# Shaping a Minibinder for an Archaeal Hydrogenase Maturation Protease

The target is a hydrogenase maturation protease from a Hadesarchaea archaeon. Its binding site spans helices and loops, mixing hydrophobic patches with charged side chains and exposed backbone.

Target sequence: MNKSKLVIGMGNTLLKDEGVGVRCVEYLRSSGLNEGIKLVDGATLGFDLLEEMKGFEKVVIVDAVDMGKEPGYIAGFDAEQILSLSSGKKFSLHEIGLVDVIQVGKRIGYNFSNVRIVGIQPSEVSLGDSLSETVTKKLPALAERVLKEINNQKGE

Starting minibinder, 67 residues: VDYERILRRIVKPEDLEDEAARRSPRQFMRALRRADAPEELAEELFAPLRDRLRERARAWRALVGGQ

Predicted starting complex, target first:
Amino acid sequence: MNKSKLVIGMGNTLLKDEGVGVRCVEYLRSSGLNEGIKLVDGATLGFDLLEEMKGFEKVVIVDAVDMGKEPGYIAGFDAEQILSLSSGKKFSLHEIGLVDVIQVGKRIGYNFSNVRIVGIQPSEVSLGDSLSETVTKKLPALAERVLKEINNQKGE
Amino acid sequence: VDYERILRRIVKPEDLEDEAARRSPRQFMRALRRADAPEELAEELFAPLRDRLRERARAWRALVGGQ
């Protein structure tokens, strides 16, 4: 059966909370909460994300997002909203980040209207292969929000 | 369009010293080829890619160097 729904976890699992997108996908897979959904570990995708998204009716990307909120805060965004959040940040610790992929993708003709981003405010971004306690405790809530977004019908 | 020629002109060999740095330009070229991007657009996009790679390398070095 071809799946029409894609969830991609982005991030860097060597940088504690920067790996939360990947950890969320692992959580969904291990919990069996992915019926009808293709789950992808996007840690090394970079610009290959654009090809990975082809053919899906709905895409949710999960990532750590610095929103200026309390650690563990969860919110959903469309692609334009993610682009507007990038102002004033010091640096990105991803090799090529989601913002880079969206910016380039739009310039070369990709459409992001079927893409939602579920972000969580990181607590700790430092060398380490495990999430902070704060973000770890939020994994169930993050996964629930991802499932809400990917199962959301066209409700524009 | 010869995207590899454009890459070599804009991104210097020293910018491609590790595997992560080499991975992103290859992925980028694949995306451009699949989109059949015109040469002028490809040239316009490679310089920001180079700058992003350098920026991330500096951030990574600062993070690991802070051990």
């Amino acid at each position: 059966m071809n799946k029409s729904k894609l969830v991609i976890g982005m991030g860097n699992t060597l940088l504690k909370d920067e790996g939360v997108g990947v950890r969320c996908v692992e959580y969904l897979r291990s919990s069996g909460l992915n019926e009808g959904i293709k789950l992808v570990d996007g840690a090394t995708l970079g610009f290959d994300l654009l090809e990975e998204m082809k053919g899906f009716e709905k895409v949710v990307i999960v990532d750590a997002v610095d929103m200026g909120k309390e650690p563990g805060y969860i919110a959903g965004f469309d692609a334009e909203q993610i682009l507007s959040l990038s102002s004033g940040k010091k640096f990105s610790l991803h090799e090529i980040g989601l913002v880079d992929v969206i910016q380039v993708g739009k310039r070369i003709g990709y459409n992001f209207s079927n893409v939602r981003i579920v972000g969580i405010q990181p607590s700790e971004v430092s060398l380490g292969d495990s999430l902070s306690e704060t973000v770890t405790k939020k994994l169930p809530a993050l996964a629930e929000r991802v499932l809400k977004e990917i199962n959301n019908q066209k409700g524009e | 369009v010869d995207y590899e020629r454009i890459l070599r002109r804009i991104v210097k060999p020293e910018d491609l010293e590790d595997e992560a740095a080499r991975r992103s330009p290859r992925q980028f070229m694949r995306a451009l080829r699949r989109a059949d991007a015109p040469e002028e657009l490809a040239e316009e996009l490679f310089a920001p890619l180079r700058d992003r790679l350098r920026e991330r390398a500096r951030a990574w070095r600062a993070l690991v160097g802070g051990q």

On the target, helices supply nonpolar F47, V104 and I108 and charged D48, E51, D100 and R107. Loops contribute T44 to G46, F91 to I96, L15 and L127. The binder engages this surface through its second and third helices.

All structures and binding outcomes described here are computed predictions rather than measurements. Each variant is made from, and compared with, the running best, initially the starting design.

## 1. A35V + L45I

With A35V + L45I, predicted affinity is far lower. Binder A35 originally rests against target I108, and binder L45 against target R107, but the variant cannot be placed reliably. Both new side chains branch close to the backbone, which may crowd these contacts or strain the helices, though their effects cannot be separated.

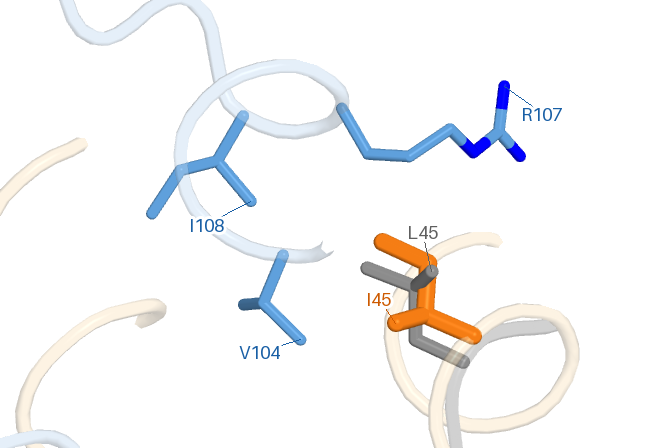
Binder L45I beside target V104, R107 and I108, with the old side chain gray, the new one orange and target residues blue. Only one of the repeated predictions is pictured each time, with dashes for its possible hydrogen bonds; the text counts only contacts that most of the models share.

## 2. R56L + L63F

The modelled interface deteriorates with R56L + L63F. In the starting third helix, R56 lies against target E95 and L63 against target L127. The pair removes a charge and adds an aromatic ring, and the resulting pose is too uncertain to show which matters.

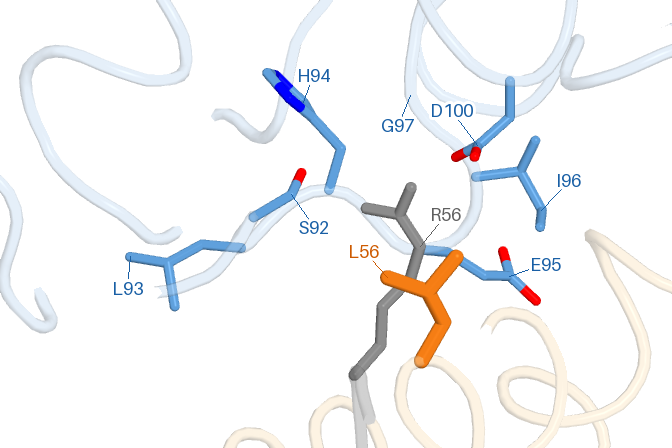
Binder R56L, overlaid on the earlier pose, near target S92 to G97 and D100.

## 3. Q27R + R56G

Q27R + R56G lowers predicted affinity sharply. Binder Q27 normally hydrogen-bonds to the backbone of target T44 and L45 while lying against F47 and D48. No dependable pose emerges for the variant. Arginine may fit this arrangement poorly, while glycine removes the side chain that meets target E95 and may loosen the third helix.

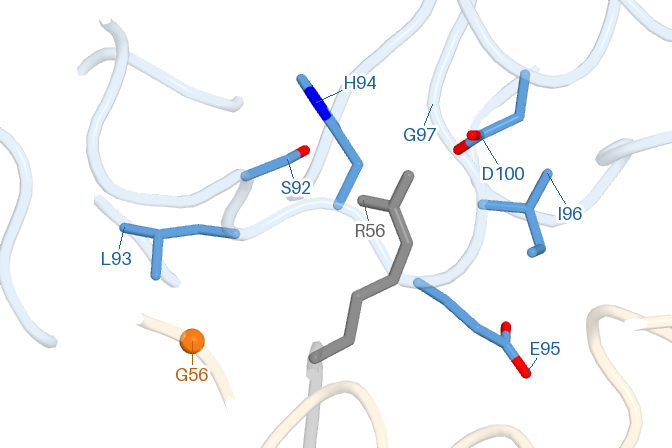
Binder R56G, overlaid on the earlier pose, near target S92 to G97 and D100.

## 4. L45M

Predicted affinity is lower for L45M. The binder's methionine keeps leucine's contact with target R107 and also reaches V104, while binder R34 gains a salt bridge to target D48. These added contacts do not explain the decline, although the cost of ordering a more flexible side chain might.

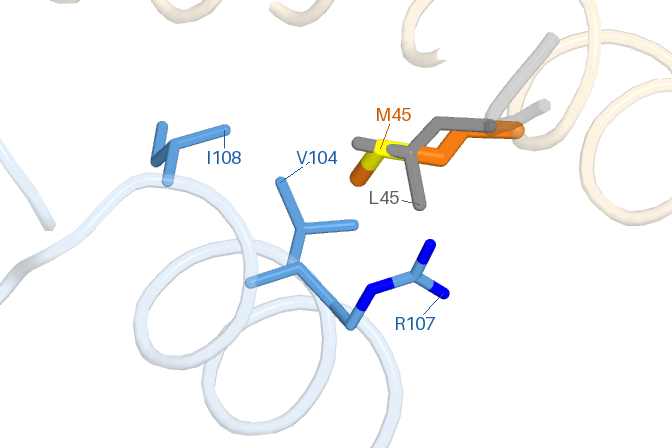
Binder L45M beside target V104, R107 and I108.

## 5. R23Q + A31F

Under R23Q + A31F, the modelled interface deteriorates greatly. Beforehand, binder R23 contacts target T44, and binder A31 just grazes target L50 and I108. Afterward, the binding position is uncertain. A phenyl ring may be too large for alanine's space, but the lost arginine could also contribute.

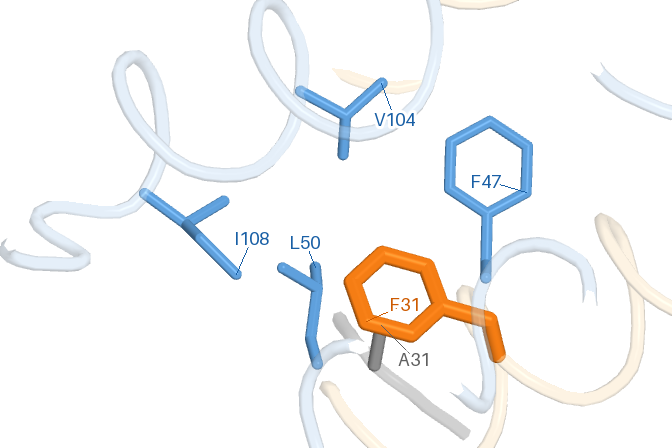
Binder A31F among target F47, L50, V104 and I108.

## 6. F28L

F28L gives far higher predicted affinity and becomes the running best. Leucine meets the same target residues as phenylalanine, F47 and V104, and neighboring binder Q27 gains contact with target G46. The smaller side chain plausibly lets the second helix settle more comfortably while still covering the hydrophobic patch.

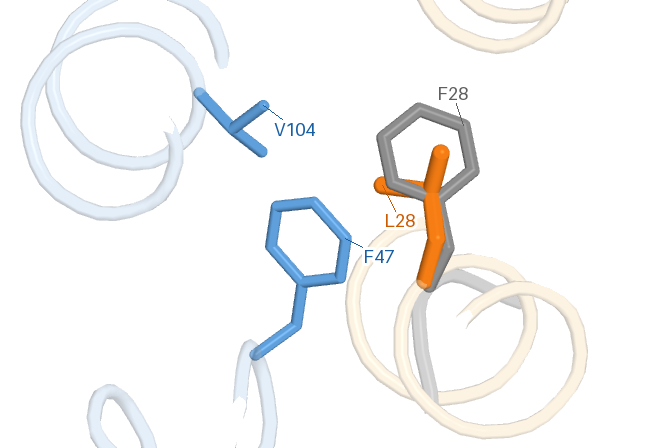
Binder F28L against target F47 and V104.

## 7. P48N + V64P

The modelled interface improves with P48N + V64P, and both substitutions are carried forward. Binder position 48 has no persistent target contact before or after. Position 64 loses its faint touch on target L127, and binder L63 loses its contact there too. The contacts do not explain the gain; removing a proline from within the third helix may help its geometry.

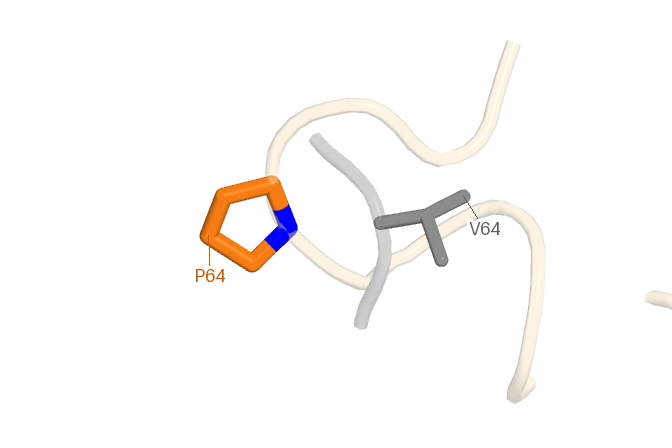
Binder V64P, with the old binder overlaid on the new pose and no target residue close enough to draw.

## 8. L7R

L7R leaves predicted affinity essentially unchanged and is not retained. Neither leucine nor arginine at this first-helix position engages the target steadily, which may be why the added charge is tolerated.

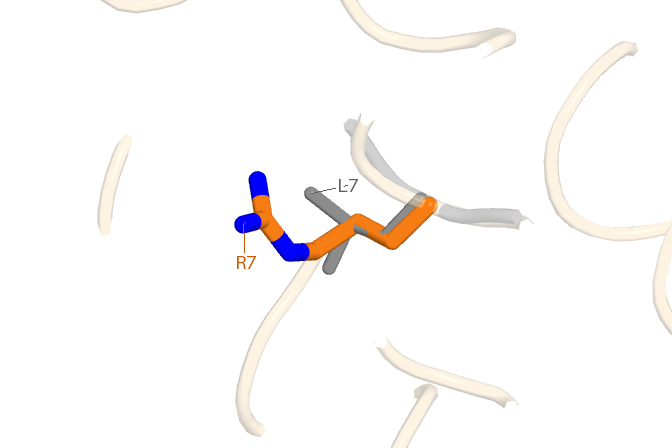
Binder L7R, with no target residue near enough to show.

## 9. A37V

Predicted affinity falls steeply with A37V. Binder A37 sits in the loop between the second and third helices without lasting target contact, yet the variant has no reliable placement. The effect may be indirect, with valine disturbing the turn that aligns the two binding helices.

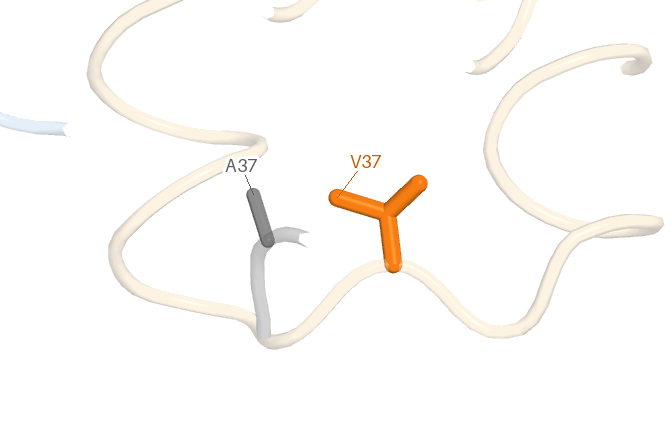
Binder A37V, overlaid on the earlier pose, with no target residue within drawing range.

## 10. E44K

With E44K, the modelled interface deteriorates severely. Binder E44 forms a salt bridge with target R107, whereas the lysine variant finds no convincing pose. The charge reversal probably replaces attraction with repulsion.

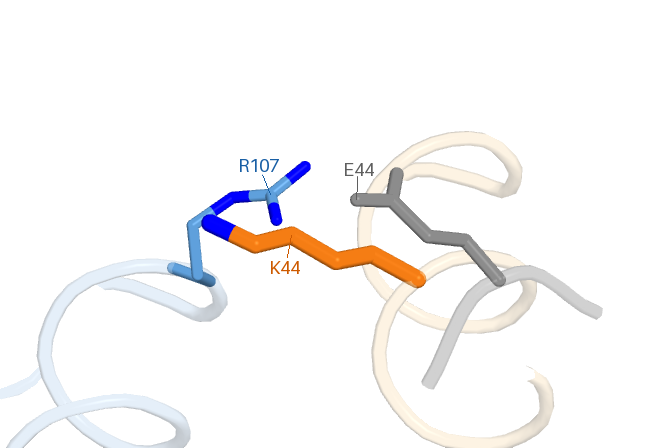
Binder E44K, overlaid on the earlier pose, beside target R107.

## 11. A20F + L32H

A20F + L32H yields much lower predicted affinity. In the running best, binder A20 lies against target E95 and binder L32 brushes target I108; the variant's contacts cannot be assigned with confidence. Either extra bulk beside the target loop or a polar ring near a hydrophobic surface could be responsible.

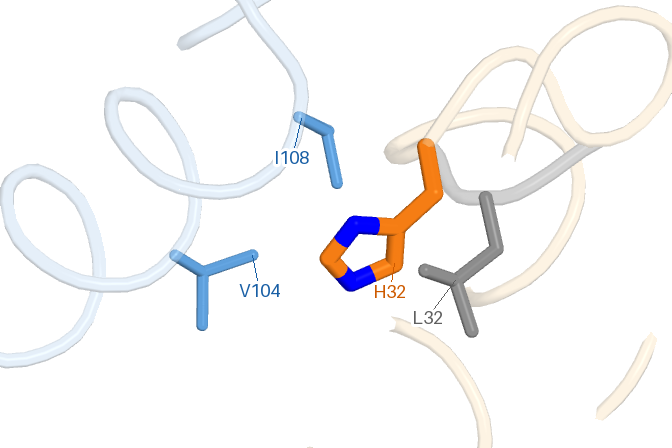
Binder L32H, overlaid on the earlier pose, near target V104 and I108.

## 12. R56I

Predicted affinity is higher with R56I, which joins the running best. By this stage, binder R56 contacts target L93 and hydrogen-bonds to the backbone of L93 and H94. Isoleucine instead nestles against target H94, E95 and I96, while binder R52 gains hydrogen bonds to the backbone of target S92 and E95. Binder L45 loses contact with target V104, and binder L63 with target L93.

A compact nonpolar side chain seems to suit this loop, with R52 supplying the polar bonds. Leucine at position 56 fares differently in variant 2, but it comes with L63F and in an earlier design.

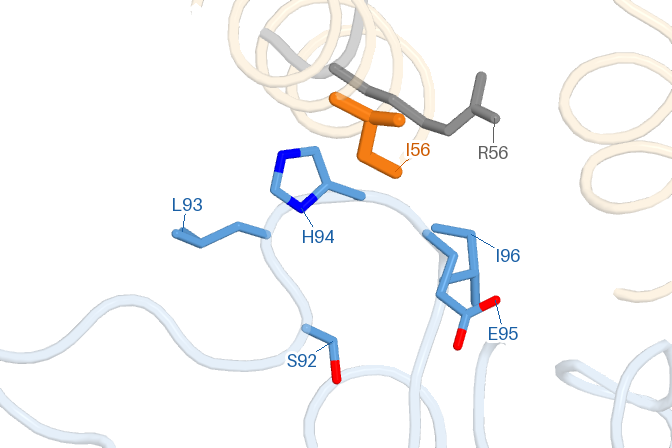
Binder R56I beside target S92, L93, H94, E95 and I96.

## 13. R26E + P64T

The modelled interface holds about level with R26E + P64T, so the running best stands. Binder position 26 makes no sustained target contact with either charge, and T64 only skims target L127. This charge reversal, unlike E44K, breaks no salt bridge to the target.

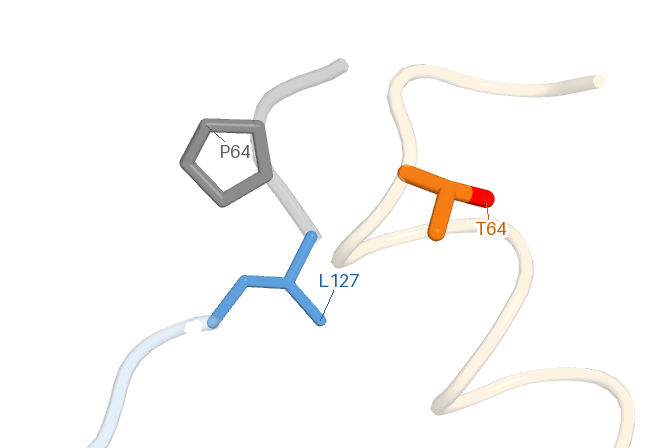
Binder P64T near target L127, with the old binder overlaid on the new pose.

## 14. M29E + A37V

For M29E + A37V, predicted affinity is far lower. Neither original binder residue contacts the target consistently, and the variant's pose is unresolved. A37V alone is similarly damaging, so it may account for the result, leaving the effect of M29E unknown.

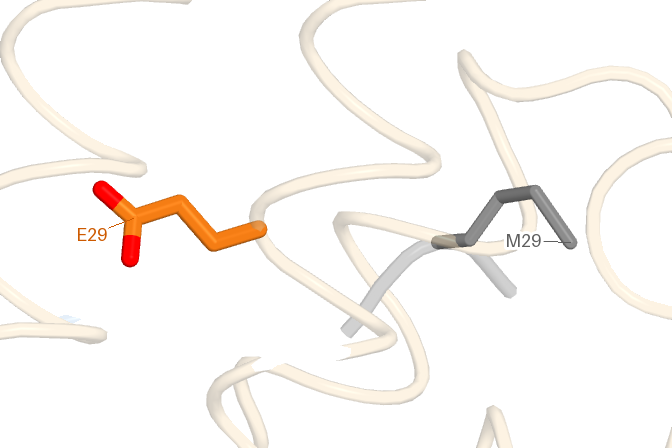
Binder M29E, overlaid on the earlier pose, with no target residue close enough to appear.

## 15. P25A + P64T

P25A + P64T improves the modelled interface, and both substitutions are kept. Binder position 25 has no steady target partner in either form, T64 lightly touches target L127, and binder S24 loses a contact with target F47. These changes offer little explanation. Since P64T brings no net gain alongside R26E, replacing proline with helix-favoring alanine may be the cause, but no variant isolates it.

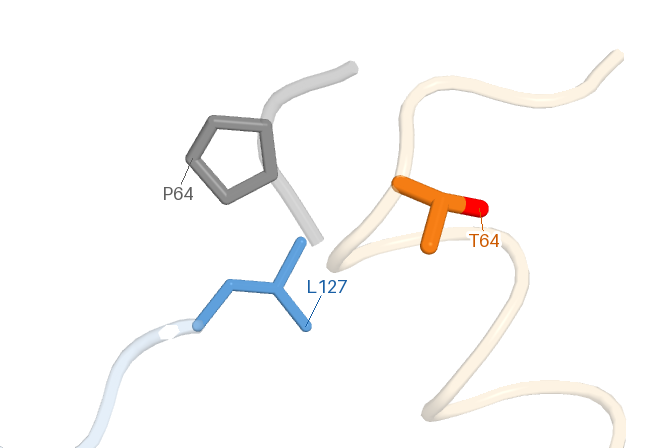
Binder P64T beside target L127, with the old binder overlaid on the new pose.

## 16. L49F + I56V

Predicted affinity stays about the same with L49F + I56V, and the pair is not adopted. Binder F49 keeps leucine's contacts with target F47 and I96. The shorter V56 retains target H94 and E95 but gives up I96, which binder L53 now touches. Binder A59 loses its backbone hydrogen bond to target H94. The gains and losses may offset each other.

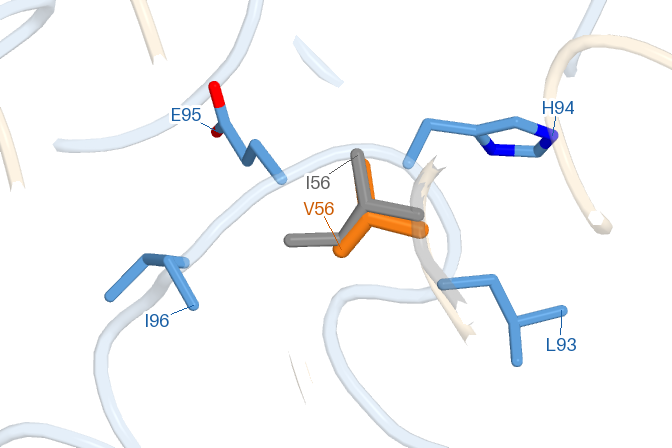
Binder I56V beside target L93, H94, E95 and I96.

## The final design and what the target favors

Variant 15 is the overall best, carrying P25A + F28L + P48N + R56I + V64T relative to the start. Its predicted affinity is far higher than the starting design's, and its interface is modelled with confidence.

Final sequence: VDYERILRRIVKPEDLEDEAARRSARQLMRALRRADAPEELAEELFANLRDRLREIARAWRALTGGQ

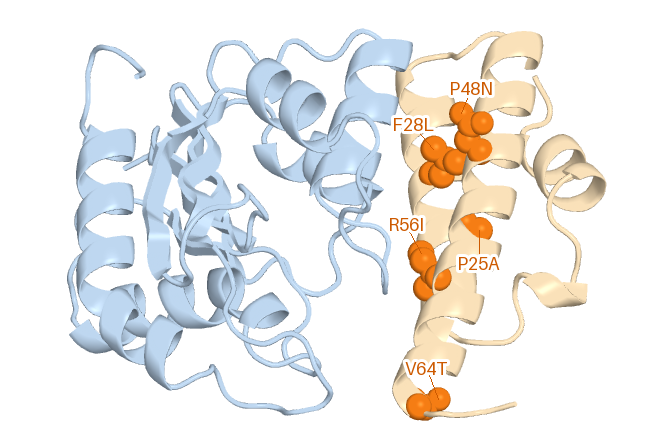
The final complex, with the target pale blue, the binder pale orange and side chains that differ from the start as orange spheres.

The predictions favor moderately sized nonpolar side chains at the center: binder L28 against target F47 and V104, binder L49 against target F47 and I96, and binder I56 against target H94 to I96. Leucine is strongly preferred to phenylalanine at 28, although F49 with V56 is tolerated. Farther along, binder A59, W60 and L63 together cover target L15, L93, H94 and L127. Binder A35 meets target I108, and binder L41 and L45 lie against target R107.

The favored design surrounds this packing with complementary polar groups. Binder Q27 and R52 hydrogen-bond to the target's backbone, while binder R30, R34, R52 and E44 form salt bridges with target D48, E51, D100 and R107, respectively.

Within the binder, the predictions argue against lysine at 44, methionine at 45 and valine in the loop at 37. More tentatively, because the evidence comes from paired substitutions, they favor keeping glutamine at 27, small side chains at 20, 31 and 35, and residues other than proline at 25 and 48.